The binder covers a broad surface on a putative bacterial alcohol dehydrogenase, taking in nonpolar side chains on several strands, the neighboring loops, and a helical stretch with basic residues near both ends. The binder is a 93-residue minibinder that meets this surface with three helices.

Target sequence: MNNFNLHTPTRILFGKGAIAGLREQIPHDARVLITYGGGSVKKTGVLDQVLDALKGMDVLEFGGIEPNPAYETLMNAVKLVREQKVTFLLAVGGGSVLDGTKFIAAAANYPENIDPWHILQTGGKEIKSAIPMGCVLTLPATGSESNAGAVISRKTTGDKQAFHSAHVQPVFAVLDPVYTYTLPPRQVANGVVDAFVHTVEQYVTKRLMPKFRTVSQKAFC

Starting binder sequence: SSDEEQEEEDKKFHYQTVFKLAEILSAATPLLEKFAEPMGDTTNLKEFEALVAQFFEAAKDPNDPEEFARVTLKIAALLKRAVKEYFEWEDNQ

Modelled complex:
Amino acid sequence: MNNFNLHTPTRILFGKGAIAGLREQIPHDARVLITYGGGSVKKTGVLDQVLDALKGMDVLEFGGIEPNPAYETLMNAVKLVREQKVTFLLAVGGGSVLDGTKFIAAAANYPENIDPWHILQTGGKEIKSAIPMGCVLTLPATGSESNAGAVISRKTTGDKQAFHSAHVQPVFAVLDPVYTYTLPPRQVANGVVDAFVHTVEQYVTKRLMPKFRTVSQKAFC
Amino acid sequence: SSDEEQEEEDKKFHYQTVFKLAEILSAATPLLEKFAEPMGDTTNLKEFEALVAQFFEAAKDPNDPEEFARVTLKIAALLKRAVKEYFEWEDNQ
Repeated sequence: MNNFNLHTPTRILFGKGAIAGLREQIPHDARVLITYGGGSVKKTGVLDQVLDALKGMDVLEFGGIEPNPAYETLMNAVKLVREQKVTFLLAVGGGSVLDGTKFIAAAANYPENIDPWHILQTGGKEIKSAIPMGCVLTLPATGSESNAGAVISRKTTGDKQAFHSAHVQPVFAVLDPVYTYTLPPRQVANGVVDAFVHTVEQYVTKRLMPKFRTVSQKAFC
Repeated sequence: SSDEEQEEEDKKFHYQTVFKLAEILSAATPLLEKFAEPMGDTTNLKEFEALVAQFFEAAKDPNDPEEFARVTLKIAALLKRAVKEYFEWEDNQ
């Protein structure tokens, strides 16, 4: 199967060995923080492949982002980003790591006199800038959220809130099928089909189904 | 203007959909490879690879949702067929 490099708002590097294009997507002089979850990317060797692709660059690591990414954990990463003057974030993992990293990107540039939980309280509307980020996705889509949105939990209060901002949209995503390589059981196979069909049906409904057009919509100009 | 806002919202939704589908296609690839190997039949895998190329080409134009839908509906039909065929084959081994 051929590899693809689609230039959209988030550049998509798709195909086997697509990680070879990773270094080109990051400024040569960046200080990169690699974010990841509970350690599966280490066990599978994905993190080693990322580190090899970035060999010679200035790279730091932050692991332990939870499946429901926690504000308290992410604030430790924000502190690291500020202290070490990180200039680029690379999320390696699934949707939870991606969501957590979007928050880190925004929070690290947020006014220091404001509790960054304010990002969630305002739905991301007060984000003025974020540290640029990319991702290496190792898991199938895990939610219906856009690539510019995230859901964050706050363990101390039990709150779970969403935010959305164009500022936290990844500049690229590496989608390498090798990272998802297993002999899938029947329910996983059916889940992949159902996710694809559902997503296409939503697209057809919104973009192609006839919508009632009223004279008032045209006259409102 | 509301027309410009709708056009921008449509473009955003298009690329959000492209991203979601590309993630699922990444997961579907090893699935079809694993189906083809024991069956000794690459027909569905070859069709999938051709349709993925068409997907990335159609994804470039947010202003042609009909072409994008045409390609993605073909992929959906292929995935349904490939899963059904494999597990019917496996159930008879």

Every complex described here is a computed model, and every binding outcome is a prediction, not a measurement. Each round edits the incumbent, the best design so far, and an edit is carried forward only if its variant becomes the new incumbent.

## Round 1: Binder Phe68

Q: What happens to binding when phenylalanine 68 is changed to leucine?

A: It likely stays put, and the starting design remains the incumbent. On the binder's third helix, Phe68 rests against target Tyr203, and leucine does the same. Binder Phe56 loses touch with target Ile12 at no evident cost. An aromatic ring seems unnecessary at position 68.

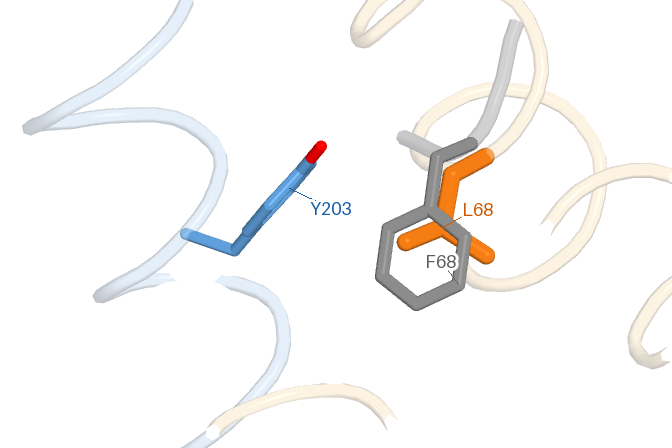
Phenylalanine 68 to leucine beside target Tyr203, with the old side chain gray, the new one orange and the target blue. These views use one predicted model apiece and draw its polar contacts as dashes; the discussion ignores those that don't recur across predictions.

## Round 2: Binder Phe68

Q: Is the phenylalanine 68 to valine variant a stronger or weaker binder than the incumbent?

A: Neither: it is predicted to be about on par, and is not kept. Even the smaller valine reaches target Tyr203. Binder Phe19, Leu21 and Phe56 part from target Asn147, Val200 and Ile12, respectively, yet the position appears to tolerate nonpolar side chains of quite different sizes.

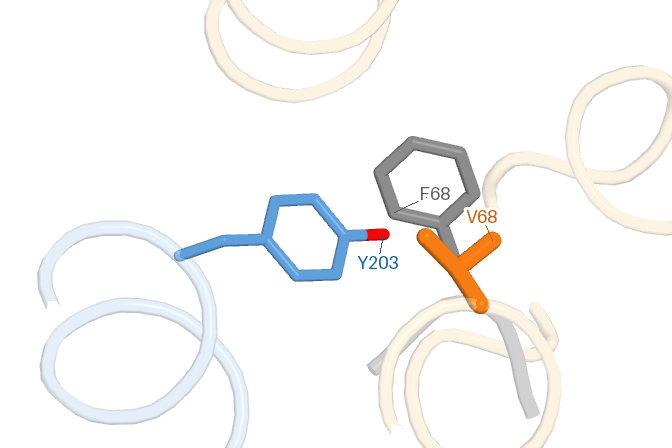
Phenylalanine 68 to valine, shown with target Tyr203.

## Round 3: Binder Asp10

Q: Does aspartate 10 to leucine weaken binding?

A: No, predicted binding looks unaffected, and the incumbent stands. Early in the first helix, Asp10 lies against target Arg207. Leucine keeps that contact and adds target Lys206, while binder Glu23 gains a hydrogen bond to the backbone of target Ala141. The negative charge seems dispensable despite these basic neighbors.

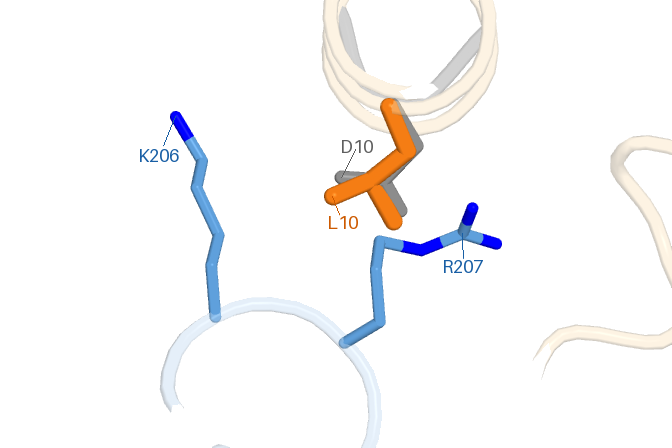
Aspartate 10 to leucine, with target Lys206 and Arg207.

## Round 4: Binder Lys34

Q: Any binding benefit from lysine 34 to valine?

A: No benefit and no harm are predicted, so lysine stays. Valine meets the same target loop residues from the first helix, Tyr181, Thr182 and Leu183, which suggests that this contact needs no positive charge. Elsewhere, binder Phe19 leaves target Thr10, and binder Ser26 loses its backbone hydrogen bond with target Thr180.

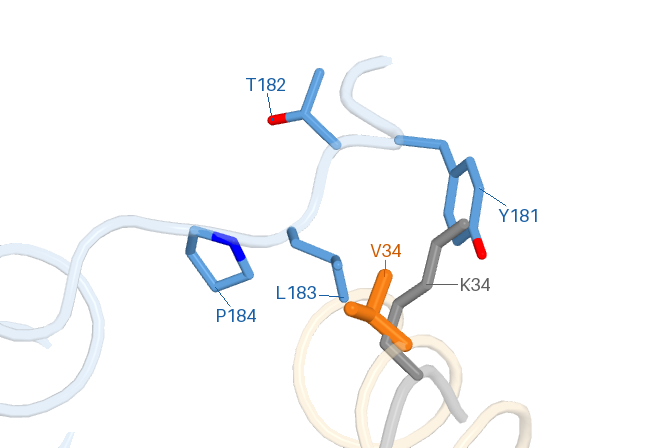
Lysine 34 to valine, with target Tyr181, Thr182, Leu183 and Pro184.

## Round 5: Binder Asp10

Q: Compared with the incumbent, does the aspartate 10 to histidine version have improved binding?

A: No, modelled binding is on a par, and the edit is set aside. Histidine leans on target Arg207 as aspartate does, with no other contacts changing. Like leucine, it replaces the acid without apparent penalty.

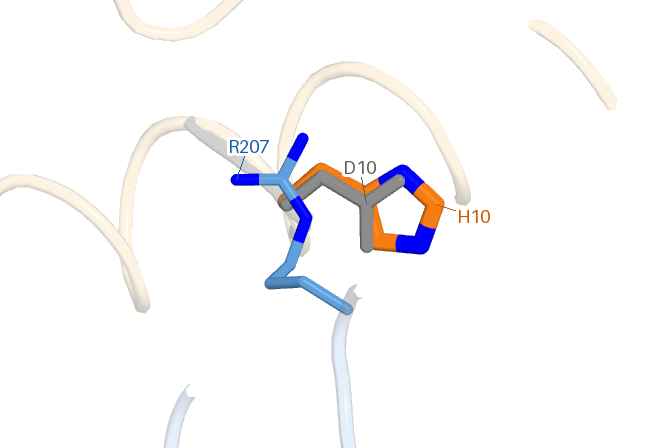
Aspartate 10 to histidine, next to target Arg207.

## Round 6: Binder Glu9

Q: What happens to binding in the glutamate 9 to methionine variant?

A: It likely stays put, and so does the incumbent. Glu9, on the first helix, forms a salt bridge with target Lys206, whereas methionine finds no lasting partner. The backbone hydrogen bond between binder Ser26 and target Thr180 also goes. The salt bridge may be worth little, as is common for charge pairs exposed to water.

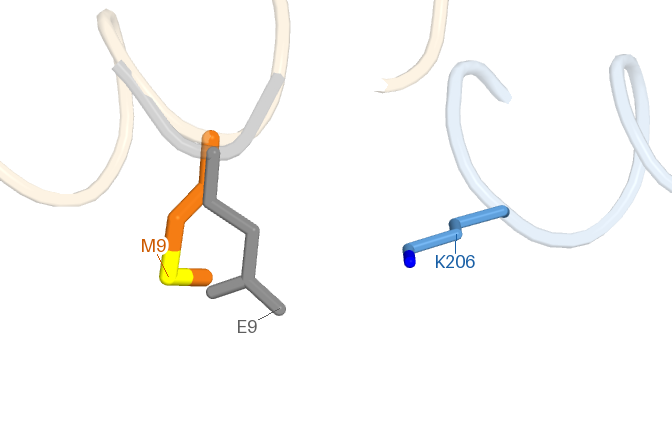
Glutamate 9 to methionine, shown with target Lys206.

## Round 7: Binder Ala53

Q: Is the alanine 53 to leucine variant a stronger or weaker binder than the incumbent?

A: Neither, by prediction, so alanine remains. Both side chains touch target Phe4 from the second helix. The larger leucine finds no additional partner, and binder Phe56 slips away from target Ile12, so the extra bulk seems to buy nothing.

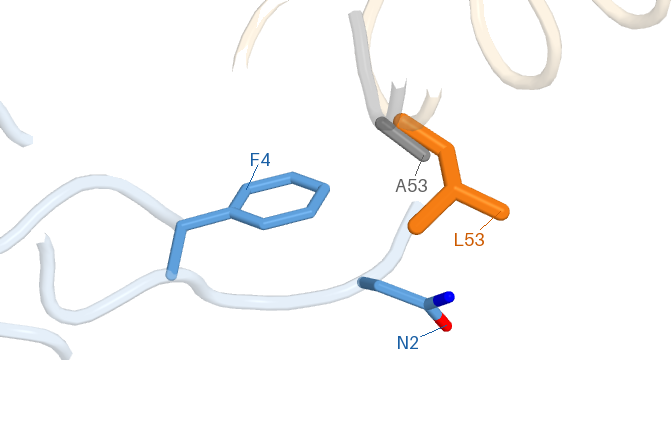
Alanine 53 to leucine, with target Asn2 and Phe4.

## Round 8: Binder Pro30

Q: Does proline 30 to valine weaken binding?

A: No, it is predicted to strengthen it, and this variant becomes the incumbent. Pro30 sits against target Thr180 and Tyr181, while valine meets target Pro177 instead. Binder Leu31 trades target Pro184 for Pro185 and Val192, and binder Glu23 gains a hydrogen bond to the backbone of target Ala141. Binder Ala27 and Lys34 let go of target Pro140 and Leu183, respectively.

Proline cannot donate a backbone hydrogen bond and tends to bend a helix. Removing it may let this part of the first helix settle better against the target.

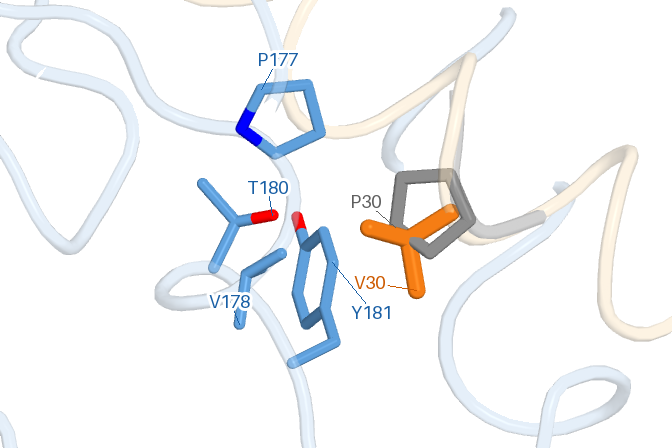
Proline 30 to valine, with target Pro177, Val178, Thr180 and Tyr181.

## Round 9: Binder Phe19 and Pro65

Q: Any binding benefit from phenylalanine 19 to alanine together with proline 65 to aspartate?

A: None. The pair is a predicted liability and is dropped. On the first helix, Phe19 nestles among target Ile12, Leu137, Ser146, Asn147 and Ala173, while alanine only grazes the area. On the third, Asp65 keeps proline's contacts with target Tyr203, Arg207 and Leu208 and adds salt bridges to Arg207 and Lys211. Losing the large ring plausibly outweighs the new charge pairs, but neither edit is tested alone.

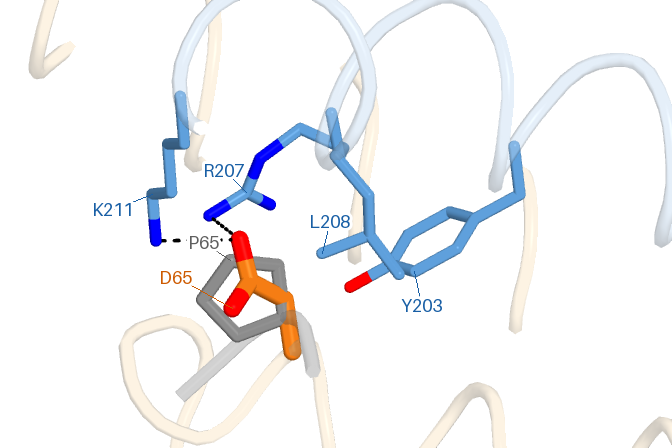
Proline 65 to aspartate, with target Tyr203, Arg207, Leu208 and Lys211.

## Round 10: Binder Ala76

Q: Compared with the incumbent, does the alanine 76 to phenylalanine version bind the target better?

A: No, computed binding is on a par, and alanine is retained. From the third helix, Ala76 touches target Phe196. Phenylalanine also reaches target Val193 and Val197, but binder Lys80 loses its own contact with Val197. The ring may largely take over surface that is already covered.

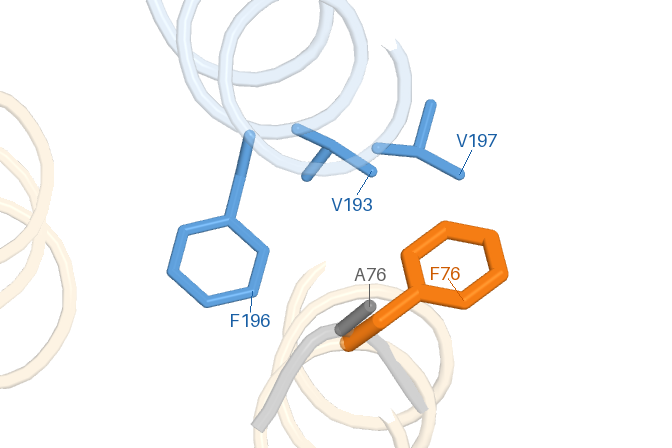
Alanine 76 to phenylalanine, with target Val193, Phe196 and Val197.

## Round 11: Binder Tyr86

Q: What happens to binding in the tyrosine 86 to histidine variant?

A: It likely goes down, so tyrosine stays. Tyr86, on the third helix, brushes target Pro185, and histidine makes no consistent contact. Binder Leu31, Lys34 and Phe35 all lose Pro185 too, while contacts form with target Thr180, Leu183 and Pro184. Tyrosine may help organize this corner of the binder despite its light touch on the target.

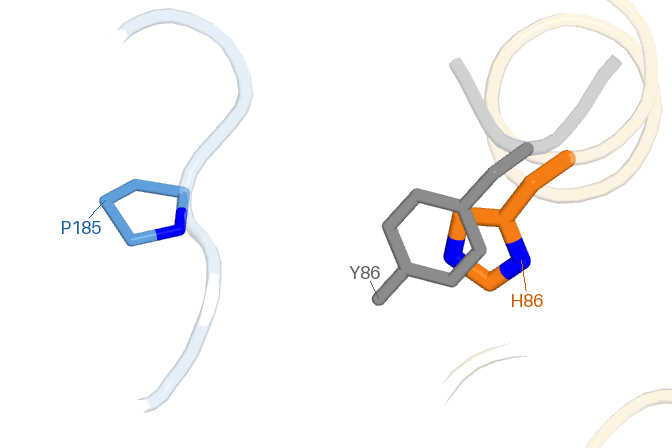
Tyrosine 86 to histidine, shown with target Pro185.

## Round 12: Binder Ala22

Q: Is the alanine 22 to glycine variant a stronger or weaker binder than the incumbent?

A: Neither: it is expected to bind about as well, and is not adopted. Ala22, in the first helix, only skims target Ile12, Phe14 and Leu175, and glycine still skims the latter two. Binder Leu31, Lys34 and Phe35 again lose target Pro185, with Leu31 moving to Pro184, so that loss does not always bring a penalty.

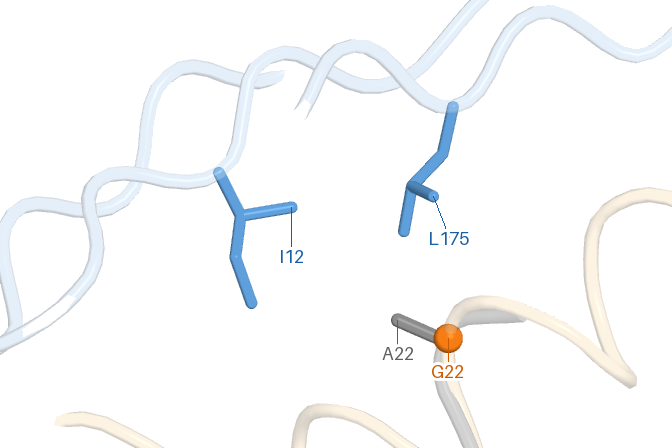
Alanine 22 to glycine, with target Ile12 and Leu175.

## Round 13: Binder Asp10

Q: Does aspartate 10 to alanine weaken binding?

A: Yes, it is predicted to, and the edit is discarded. Alanine still touches target Arg207. Farther off, binder Ala22 gains target Ile12, and binder Leu31, Lys34 and Phe35 lose target Pro185. Lost charge alone is an unlikely cause, since leucine and histidine are tolerated in the starting design. Alanine may be too small, but the contacts offer no clear explanation.

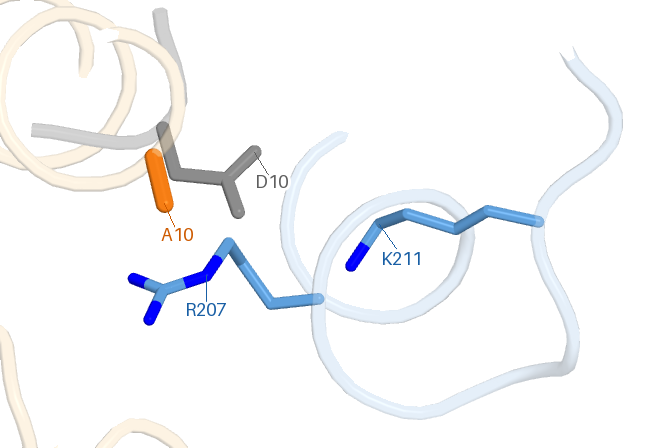
Aspartate 10 to alanine, with target Arg207 and Lys211.

## Round 14: Binder Ala69

Q: Any binding benefit from alanine 69 to leucine?

A: No benefit and no harm in the models, so the incumbent holds. Leucine turns this third-helix position's glancing contacts with target Val204 and Leu208 into firm ones. Binder Glu9 and Glu49 gain polar links to target Lys206 and Met1, but binder Leu73 and Lys80 lose target Val200 and Val197. The gains and losses may cancel.

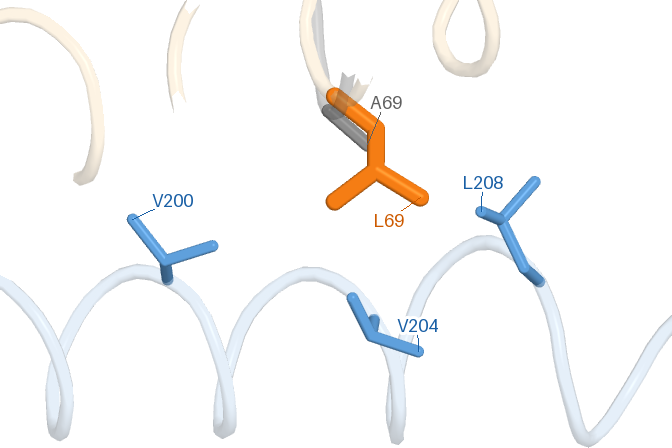
Alanine 69 to leucine, with target Val200, Val204 and Leu208.

## Round 15: Binder Lys34 and Phe87

Q: Compared with the incumbent, does the version combining lysine 34 to glutamine and phenylalanine 87 to leucine have improved binding?

A: Yes, predicted binding improves, and both edits pass into the new incumbent. Gln34 touches target Pro185 just as lysine does. On the third helix, Leu87 gives up the ring's contacts with target Ala189 and Asn190, but stays against Arg186 and adds a backbone hydrogen bond with it. Binder Tyr86 now sits firmly on target Pro185. A closer fit around that proline and arginine could explain the gain, though it cannot be assigned to either edit alone.

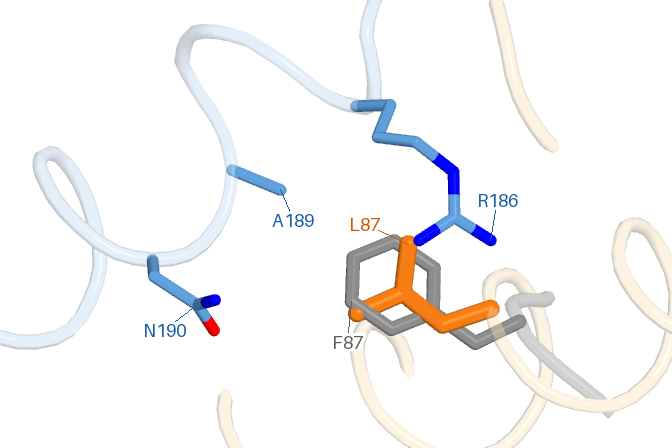
Phenylalanine 87 to leucine, with target Arg186, Ala189 and Asn190.

## Round 16: Binder Ser26

Q: What happens to binding in the serine 26 to valine variant?

A: It likely goes up, and the variant takes over as incumbent. In the first helix, Ser26 makes only faint contact with target Phe14, Leu175, Asp176, Pro177 and Thr180. Valine fits snugly against all of them, and binder Val30 gains target Thr182. A branched nonpolar side chain probably fills this partly hydrophobic hollow better than a small polar one.

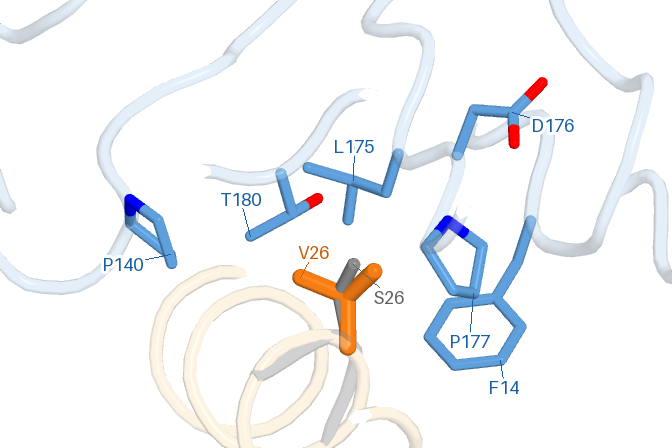
Serine 26 to valine, with target Phe14, Leu175, Asp176, Pro177 and Thr180.

## Round 17: Binder Phe19

Q: Is the phenylalanine 19 to arginine variant a stronger or weaker binder than the incumbent?

A: Weaker, by prediction, so phenylalanine is kept. Its ring contacts target Thr10, Ile12, Leu137, Asn147 and Ala173, and arginine retains only Thr10. Binder Glu23 picks up target Leu175, apparently too little to compensate. A charged, flexible side chain seems poorly suited to this largely nonpolar pocket.

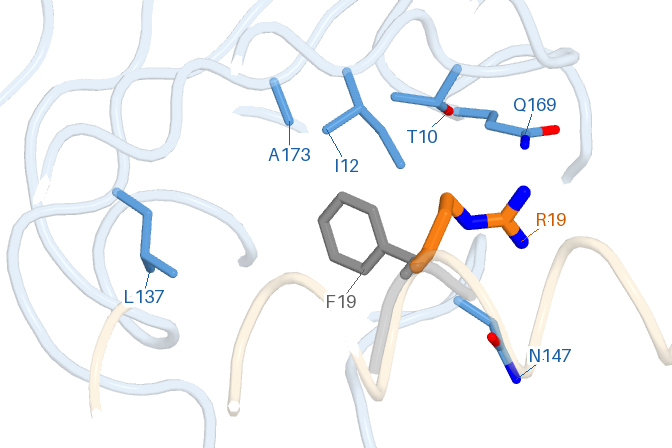
Phenylalanine 19 to arginine, with target Thr10, Ile12, Leu137, Asn147 and Ala173.

## What this target wants

The best design overall carries serine 26 to valine, proline 30 to valine, lysine 34 to glutamine and phenylalanine 87 to leucine. It is predicted to bind far better than the starting design, and its interface is modelled with confidence.

Final binder sequence: SSDEEQEEEDKKFHYQTVFKLAEILVAATVLLEQFAEPMGDTTNLKEFEALVAQFFEAAKDPNDPEEFARVTLKIAALLKRAVKEYLEWEDNQ

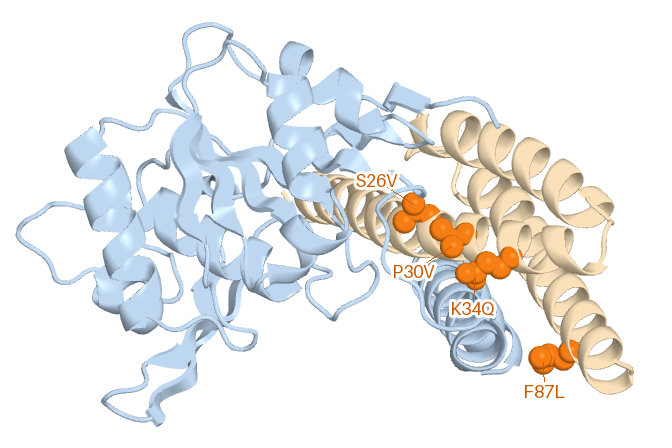
The whole final complex, with the target pale blue, the binder pale orange and the side chains that differ from the start as orange spheres.

The predictions favor a broad nonpolar face. Binder Phe19, Val26 and Phe56 cover the target's strands and nearby loops, with a large ring favored at 19 and a compact hydrophobic side chain at 26. Binder Leu21, Ile24, Leu25, Ile75 and Leu79 surround target Phe196, while binder Phe13 and His14 meet target Tyr203, although no round tests those positions.

The models also favor valine over proline at binder position 30, and Gln34 and Leu87 as a pair. Binder Leu31, Phe35 and Tyr86 gather around target Pro185, next to salt bridges from binder Glu90 and Asp91 to target Arg186.

The predictions argue against arginine at binder position 19, alanine there combined with aspartate at 65, histidine at 86 and alanine at 10. Position 68 accepts smaller nonpolar side chains, and extra bulk at 53, 69 or 76 brings no predicted gain, so touching more of the target is not enough by itself.